# Reading substitutions in a nanobody against a DUF302 protein

The target is a DUF302 domain-containing protein from unclassified Caballeronia.

Target sequence: MTAHFVLKDFEGKRVELETEHSLETVLDRLRDACGKSSAGEIATLAQSARDSHAFEEKVKERCVGRSGFMIFGEFDHGAWLAIYGIRRPTVRVILGNPLIAITMMKLDVTAGLFAPVELLLSQRSLGSGTTAVYVRPSSLICTTENSDLRAAAVALDAKLAKLVLELCS

Starting nanobody, numbered sequentially along the chain: QVQLQESGGGLVQPGGSLRLSCAASGDISSIFVMGWYRQSPGKQRELVATITDEGVAEHVYSVKGRFTISRENAKNAWYLQMNSLKPEDTGVYYCHALLKSGRRSWGQGTQVTVSS

Predicted structure:
Amino acid sequence: MTAHFVLKDFEGKRVELETEHSLETVLDRLRDACGKSSAGEIATLAQSARDSHAFEEKVKERCVGRSGFMIFGEFDHGAWLAIYGIRRPTVRVILGNPLIAITMMKLDVTAGLFAPVELLLSQRSLGSGTTAVYVRPSSLICTTENSDLRAAAVALDAKLAKLVLELCS
Amino acid sequence: QVQLQESGGGLVQPGGSLRLSCAASGDISSIFVMGWYRQSPGKQRELVATITDEGVAEHVYSVKGRFTISRENAKNAWYLQMNSLKPEDTGVYYCHALLKSGRRSWGQGTQVTVSS
């Protein structure tokens, strides 16, 4: 059977929010609001759990912060941009929750391309303060007509918007 | 541009209820997320609840189960139903719009006082 490509167009909705708070303050708030985990820890919990209920209990207990999210990683772009003369502290944060992701992935596993979600925090180019940037998850995930998938994805949209608005308060 | 006007604040006894209203005018279609914030004396302004342009509401933990944010599309109005009010809910409540441009718009605030 010959391989072929299937192309699916979608229109992402990019969100940019500015705050007077410093990048350090916003990032500290994010770390405080979220748990912390790794793909390895989630895999280990899944392998050791008797069933999905036990897995979900362990994830809630160990990994989920009050925001409903955990941080999987932080990428400090600012550290290397400085070599190119770009003096803009910039951090990309990967965050999510498998208990949220399953609400979408049980309907379409390709939603996993966009779960966990991403948040970019960058010092503003003029003055102090921070720009928070992300793409609305439903605009990335909902490439077909599936109302249950859309409902789950828009619920994630709301959780992420709430978090970002809290960080930028 | 979007203009916001709050109403419905007042004095209420502990355990009582109030319903705050936020009327919006101007470019309503530009609203991405509506929210309610509050500021208690001597404290920073804090988020209370949000509702997205898709109609999905979220509430902070301290008010979950007691407060409900909602929208009435026909009137371009948003509400905060506040039940089981406590003295610690006292503060100035602000309606807030996050616009699709990333800009923020605030109302003038309405005082809520919970006291015997």

All structures and binding effects here are model predictions, so experiments might show something different.

## p.Glu54Tyr and p.His59Glu

Problem: Can you tell me whether p.Glu54Tyr with p.His59Glu, both in the binder's CDR2 loop, tends to improve or spoil binding?

Solution: The pair is predicted to spoil it badly. Glu54 forms a salt bridge with target Arg150 and rests against target Val154, while the His59 backbone hydrogen-bonds to target Lys162. The mutant has no reliable binding pose. Tyrosine cannot keep the salt bridge, a plausible cause, but either substitution could be responsible. The starting design remains the parent sequence.

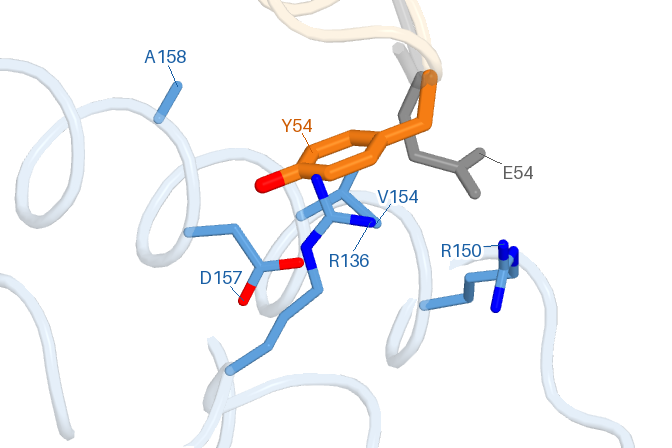
p.Glu54Tyr overlaid on the parent pose, with the old side chain gray, the new one orange, and target residues including Arg150 and Val154 blue. Only one of the repeated predictions is pictured each time, with dashes for its possible hydrogen bonds; the text follows the consensus of the predictions, so the two can differ.

## p.Val33Leu

Problem: Would the nanobody bind better or worse after p.Val33Leu in CDR1?

Solution: Neither; predicted binding is similar. Both hydrophobic side chains lie against target Leu165, so the extra carbon seems to add little. Elsewhere, binder Arg104 loses its hydrogen bond to the backbone of target Cys168. The parent sequence keeps valine.

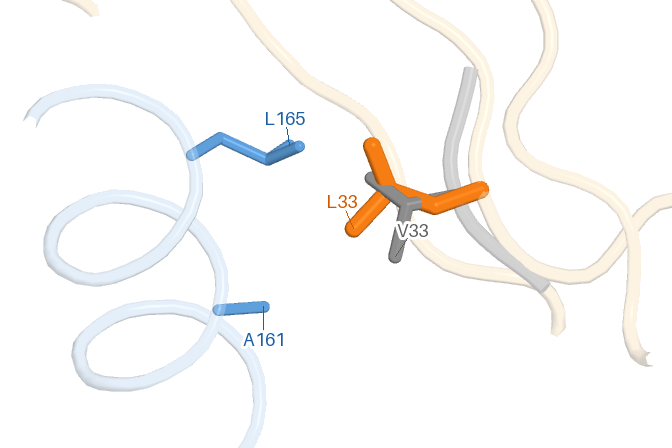
p.Val33Leu beside target Ala161 and Leu165.

## p.Glu58Trp and p.Arg104Phe

Problem: Compare the mutant carrying p.Glu58Trp and p.Arg104Phe with the parent sequence: which binds more tightly?

Solution: The parent sequence, by a wide predicted margin. Glu58 in CDR2 touches target Ala158, Lys159 and Lys162, pairing its charge with Lys159. Arg104 in CDR3 touches target Leu17 and hydrogen-bonds to the target's Cys168 backbone. The aromatic replacements remove both charges, perhaps explaining why no convincing complex emerges.

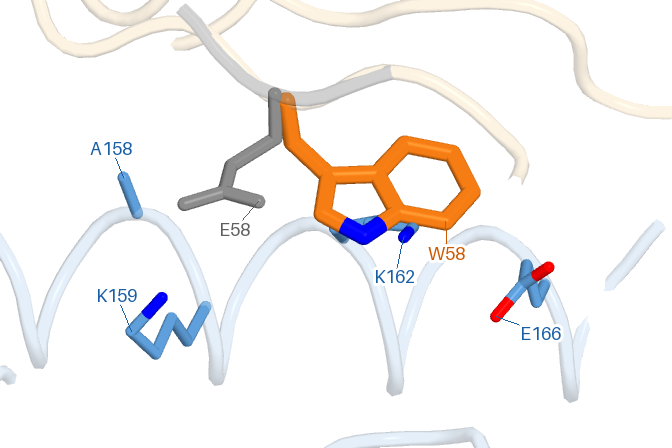
p.Glu58Trp overlaid on the parent pose near target Lys159 and Lys162.

## p.Phe32Leu and p.Asp53Pro

Problem: Were the binder to carry p.Phe32Leu and p.Asp53Pro, how would it fare against the parent sequence?

Solution: Likely far worse, the model says, and it cannot place the mutant reliably. Phe32 in CDR1 lies against target Val15 and Arg136, and Asp53 in CDR2 forms a salt bridge with that same arginine. Losing both ring and acid may leave Arg136 poorly partnered, and proline could also distort the loop.

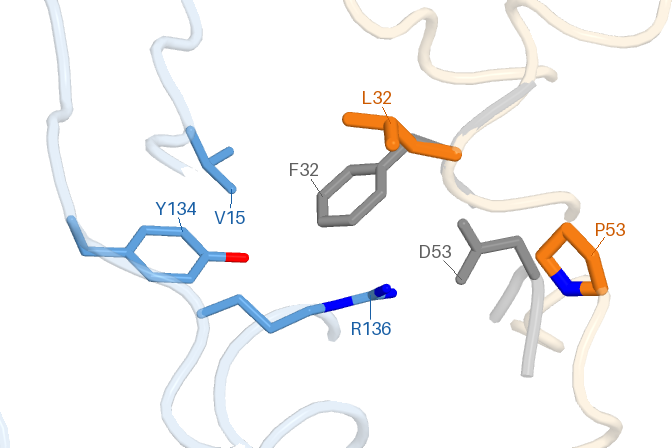
p.Phe32Leu and p.Asp53Pro overlaid on the parent pose near target Val15, Tyr134 and Arg136.

## p.Asp53Gly and p.Glu54Phe

Problem: Would p.Asp53Gly with p.Glu54Phe strengthen the binder's grip?

Solution: No, the predicted grip weakens greatly. These neighbouring acids pair with target Arg136 and Arg150, respectively. Neither glycine nor phenylalanine offers a negative charge, which may be why the mutant finds no clear position on this basic patch.

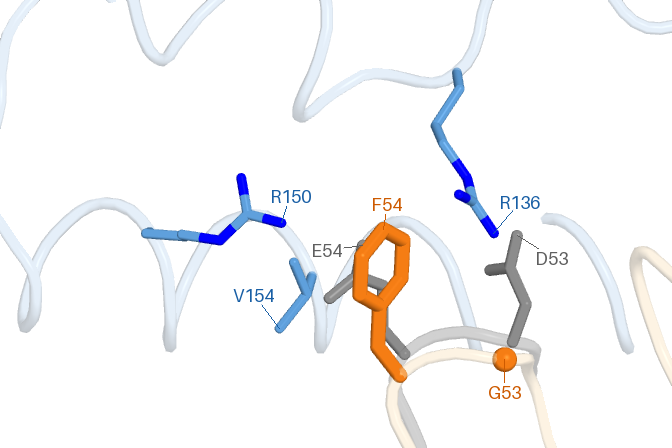
p.Asp53Gly and p.Glu54Phe overlaid on the parent pose near target Arg136 and Arg150.

## p.Arg104Gln

Problem: Could you say whether p.Arg104Gln tends to improve or spoil binding?

Solution: It is predicted to improve it. Glutamine keeps the contact with target Leu17 but hydrogen-bonds to the backbone of target Glu18 instead of Cys168. The shorter, neutral amide may fit this strand better. Binder Glu54 also changes partners, trading target Arg150 for packing and a salt bridge with Arg136 and a hydrogen bond to Ser138, so the benefit need not be purely local. Gln104 joins the parent sequence.

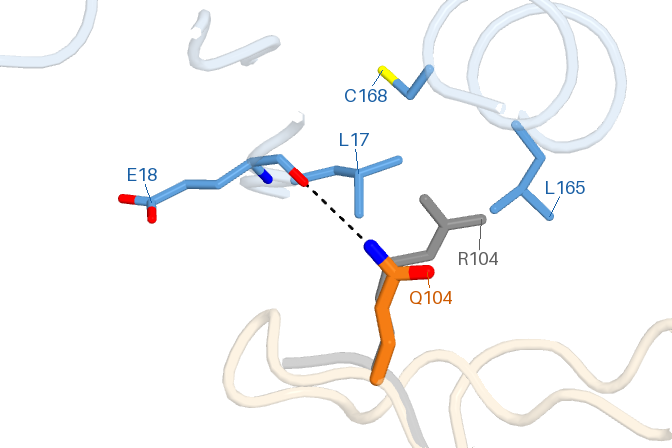
p.Arg104Gln with target Leu17, Glu18 and Cys168.

## p.Val33Ile and p.Glu54Leu

Problem: Is binding better or worse after p.Val33Ile and p.Glu54Leu?

Solution: Much worse, according to the prediction, with no dependable pose. Isoleucine keeps the hydrophobic character of Val33, which meets target Leu165. Leucine, however, cannot reproduce the polar bonds from Glu54 to target Arg136 and Ser138. That looks the likelier cause, though the two effects are not separated.

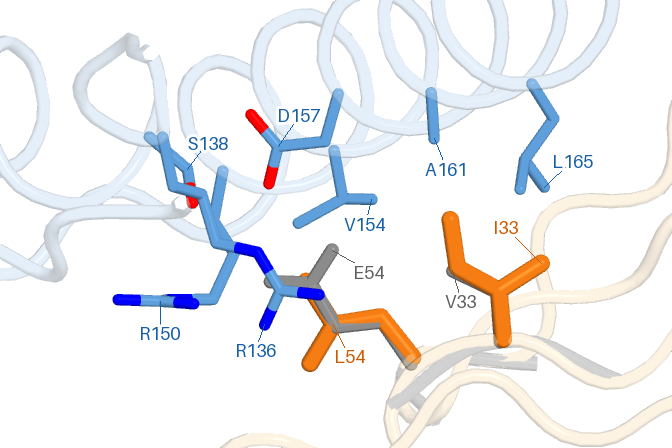
p.Val33Ile and p.Glu54Leu overlaid on the parent pose near target Arg136, Ser138 and Leu165.

## p.Glu54Arg and p.Gly102Lys

Problem: Which binds more tightly, the parent sequence or the mutant with p.Glu54Arg and p.Gly102Lys?

Solution: The parent sequence is predicted to, by far. Glu54 sits near the like charge of target Asp157, but reversing its sign would probably set it against target Arg136 and Arg150. Lysine meanwhile adds bulk and charge in CDR3, where Gly102 only grazes target Glu16 and Leu17. The mutant's placement is uncertain.

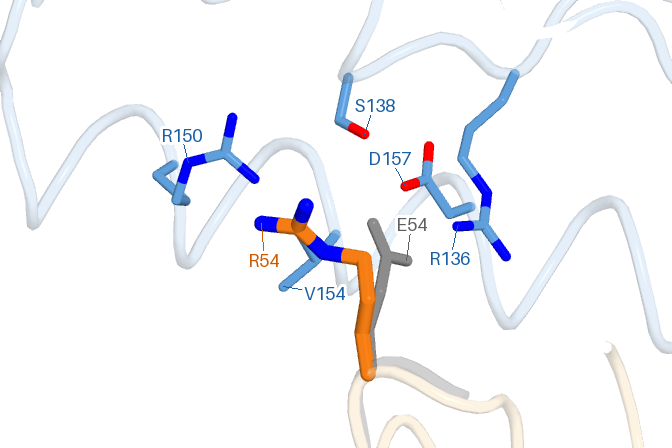
p.Glu54Arg overlaid on the parent pose near target Arg136, Arg150 and Asp157.

## p.Glu54Asp and p.Lys100Asn

Problem: Were the binder to carry p.Glu54Asp and p.Lys100Asn, how would it fare?

Solution: It is expected to fare better than the parent sequence. Asp54, one carbon shorter, forms salt bridges with both target Arg136 and Arg150, still touching Val154 and still near Asp157. The bond to target Ser138 goes, as does binder Leu98's packing against target Leu17. Position 100 in CDR3 makes no steady contact before or after. The double salt bridge is an attractive explanation, but the gain belongs to the pair, and both carry forward.

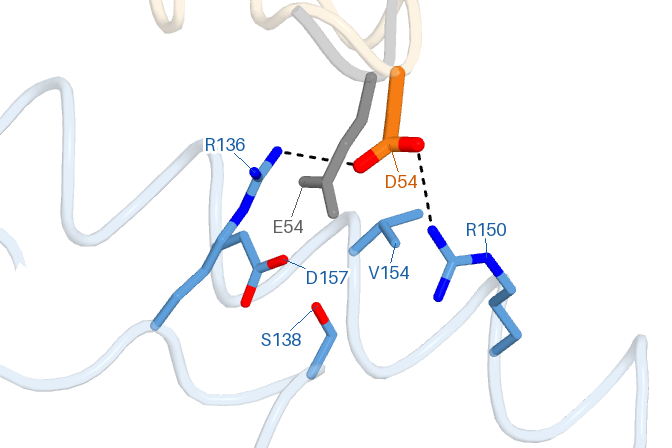
p.Glu54Asp among target Arg136, Ser138, Arg150 and Asp157.

## p.Glu58Ser

Problem: Would p.Glu58Ser strengthen the hold on the target?

Solution: No, the modelled hold weakens sharply, leaving no trustworthy pose. Glu58 stretches along the target helix at Ala158, Lys159 and Lys162. Serine is short and neutral, so it probably gives up much of that packing along with the salt bridge to Lys159.

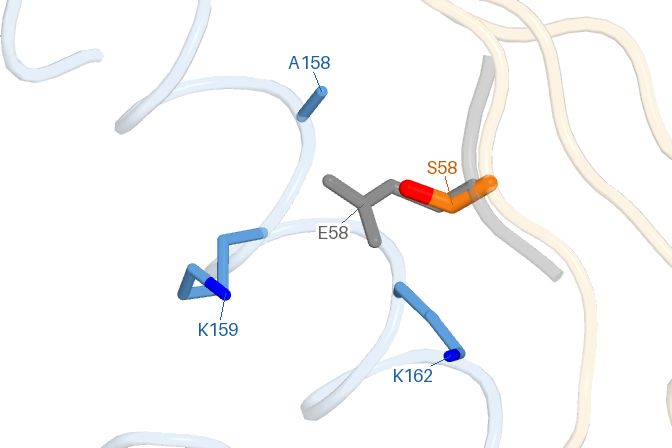
p.Glu58Ser beside target Ala158, Lys159 and Lys162.

## p.Phe32Tyr and p.Ala57Pro

Problem: Would you tell me whether p.Phe32Tyr with p.Ala57Pro tends to improve or spoil binding?

Solution: The pair improves predicted binding. Tyr32 keeps its ring against target Val15 and Arg136 and adds a hydrogen bond to target Tyr134, presumably through its hydroxyl. Neither alanine nor proline at binder position 57 consistently touches the target, though proline might stiffen CDR2. Either change could contribute, and both enter the parent sequence.

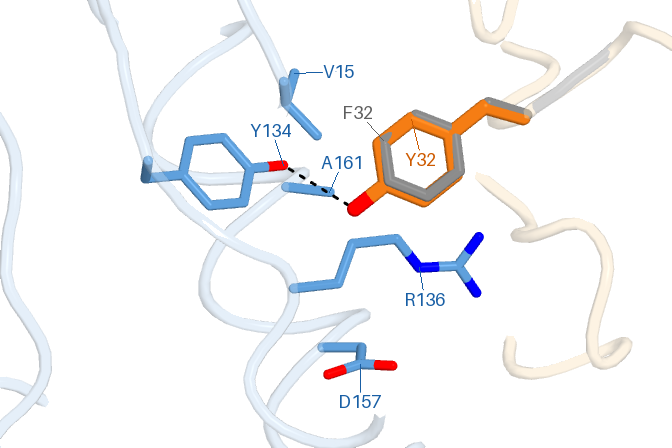
p.Phe32Tyr with target Val15, Tyr134 and Arg136.

## p.Tyr32Ser

Problem: Would the nanobody bind better or worse after p.Tyr32Ser?

Solution: Far worse in the model, which settles on no clear complex. Serine retains a hydroxyl, but without the ring it is unlikely to reach target Tyr134 or cover target Val15 and Arg136. A hydroxyl alone appears insufficient here.

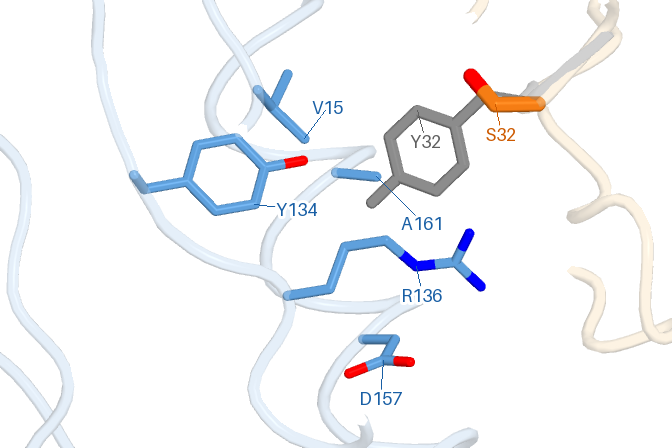
p.Tyr32Ser overlaid on the parent pose near target Val15, Tyr134 and Arg136.

## p.Glu58Trp

Problem: Compare p.Glu58Trp on its own with the parent sequence: which binds more tightly?

Solution: The parent sequence, by a large computed margin. With position 104 left alone this time, tryptophan is enough to unsettle the pose. Its broad ring cannot replace the salt bridge to target Lys159 and may crowd the helix.

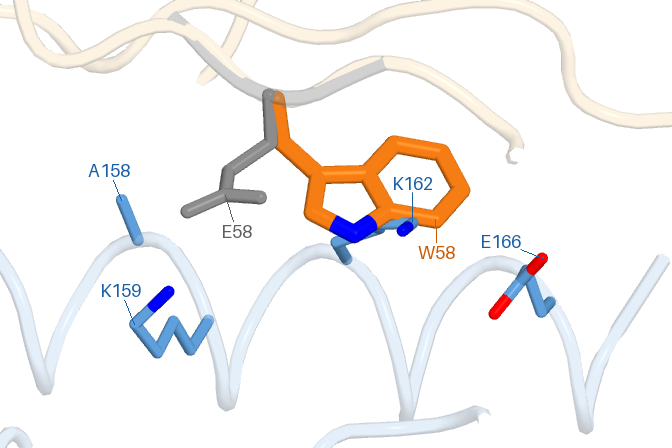
p.Glu58Trp overlaid on the parent pose near target Ala158, Lys159, Lys162 and Glu166.

## p.His59Tyr and p.Leu98Phe

Problem: How would a binder carrying p.His59Tyr and p.Leu98Phe fare relative to the parent sequence?

Solution: Far worse, on this prediction, with no secure placement. His59 bonds to target Lys162 through its backbone, which tyrosine could also do, and Leu98 in CDR3 only brushes target Leu17 and Leu165. These contacts do not explain so large a loss.

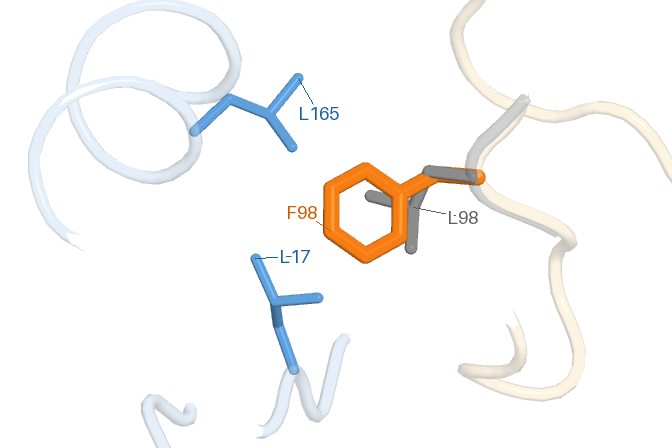
p.Leu98Phe overlaid on the parent pose near target Leu17 and Leu165.

## p.Glu58His

Problem: Would p.Glu58His tighten the binder's grip?

Solution: No, it is predicted to loosen it greatly, and the pose becomes unreliable. Histidine is polar but offers no negative charge to target Lys159. Small, bulky and polar replacements have now all lost to glutamate, suggesting that its charge matters.

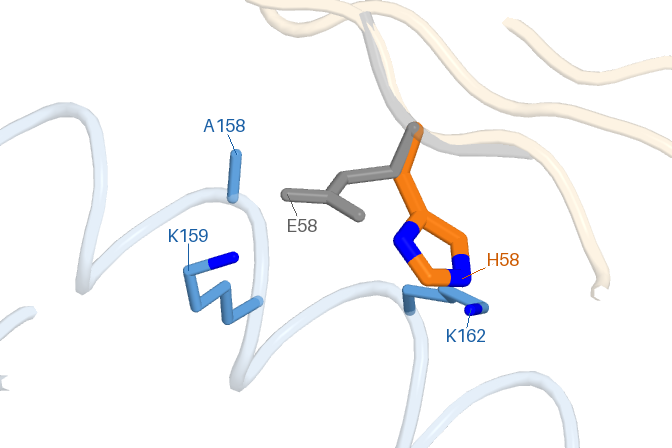
p.Glu58His overlaid on the parent pose near target Lys159 and Lys162.

## p.Asp54Ile

Problem: Can you say whether p.Asp54Ile tends to improve or spoil binding?

Solution: It severely spoils modelled binding, and no credible pose remains. Isoleucine might suit target Val154, but it cannot form salt bridges with target Arg136 and Arg150. This single substitution supports what the earlier pairs suggest: binder position 54 favors an acid, even with target Asp157 nearby.

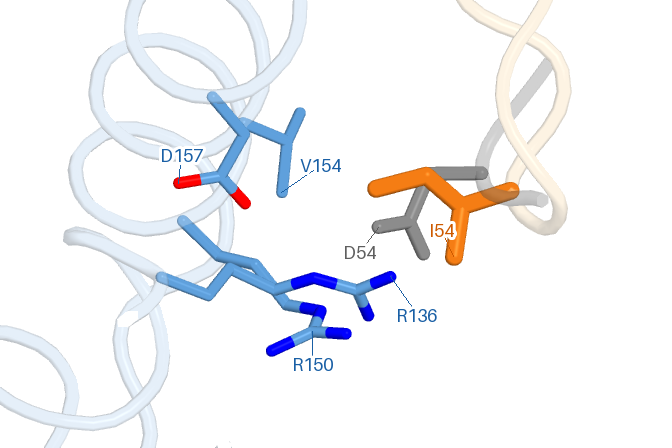
p.Asp54Ile among target Arg136, Arg150, Val154 and Asp157.

## p.His59Ser and p.Gly102Tyr

Problem: Does the nanobody bind better or worse with p.His59Ser and p.Gly102Tyr?

Solution: Much worse, the model predicts, leaving its position in doubt. Serine could in principle keep the backbone bond to target Lys162, and Gly102 scarcely meets target Glu16 and Leu17, so the contacts give no clear reason. A change in either loop's shape is possible.

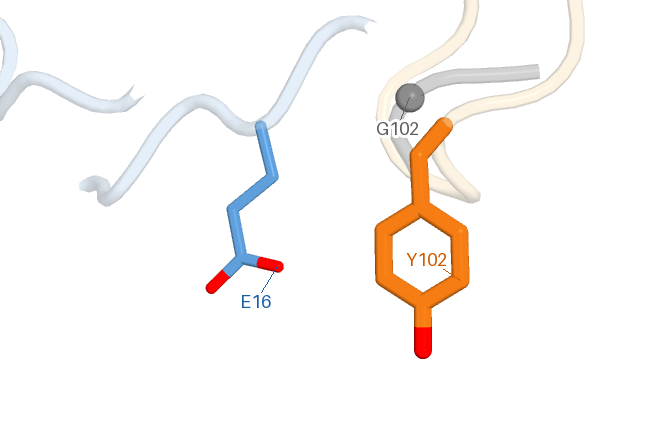
p.Gly102Tyr overlaid on the parent pose near target Glu16.

## p.Thr52Ser and p.Asp54Glu

Problem: Set the mutant with p.Thr52Ser and p.Asp54Glu beside the parent sequence: which binds more tightly?

Solution: The parent sequence is predicted to. Thr52 in CDR2 sits against target Ala158, which serine, lacking a methyl group, hardly reaches. Glu54 keeps target Val154 and the salt bridge to Arg150 but loses the one to Arg136. Both losses may contribute, and the retained charge may explain why the decline is milder than with isoleucine at 54.

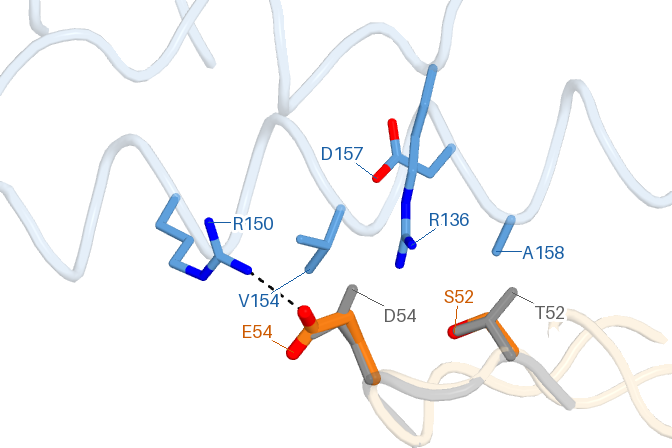
p.Thr52Ser and p.Asp54Glu with target Arg136, Arg150 and Ala158.

## What this target wants from a binder

The best design carries p.Phe32Tyr, p.Glu54Asp, p.Ala57Pro, p.Lys100Asn and p.Arg104Gln. It is predicted to bind far better than the starting nanobody, with moderate confidence in the modelled interface.

Final sequence: QVQLQESGGGLVQPGGSLRLSCAASGDISSIYVMGWYRQSPGKQRELVATITDDGVPEHVYSVKGRFTISRENAKNAWYLQMNSLKPEDTGVYYCHALLNSGRQSWGQGTQVTVSS

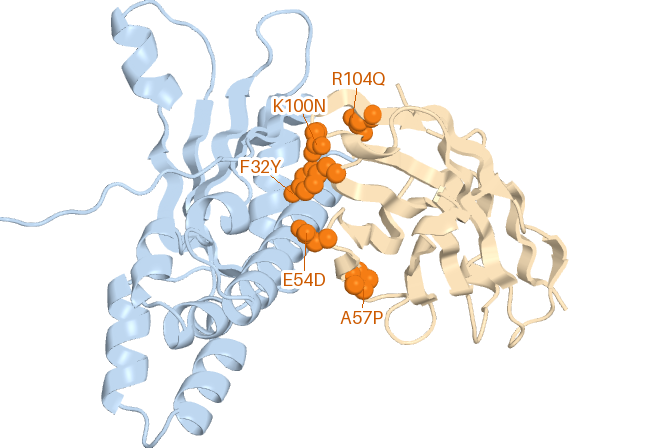
The final complex, with the target pale blue, the binder pale orange and side chains that differ from the start as orange spheres.

The predictions favor an acidic CDR2 facing the target's basic residues: Asp53 for Arg136, Asp54 for both Arg136 and Arg150, and Glu58 for Lys159. They also favor an aromatic ring at binder position 32, where tyrosine can bond to target Tyr134, and glutamine at 104 against the target strand at Leu17 and Glu18.

Modest side chains supply the surrounding packing: binder Thr52 and Val56 on target Ala158, and valine or leucine at 33 on target Leu165. Binder framework residues Tyr37 and Leu47 meet target Ser169 and Glu166.

The predictions argue against removing the negative charge at binder position 54 or 58, or shrinking 32 to serine. Changes at binder Thr52, Asp53, His59, Leu98 and Gly102 appear only in losing pairs, so keeping those residues is prudent, though their individual importance remains unresolved.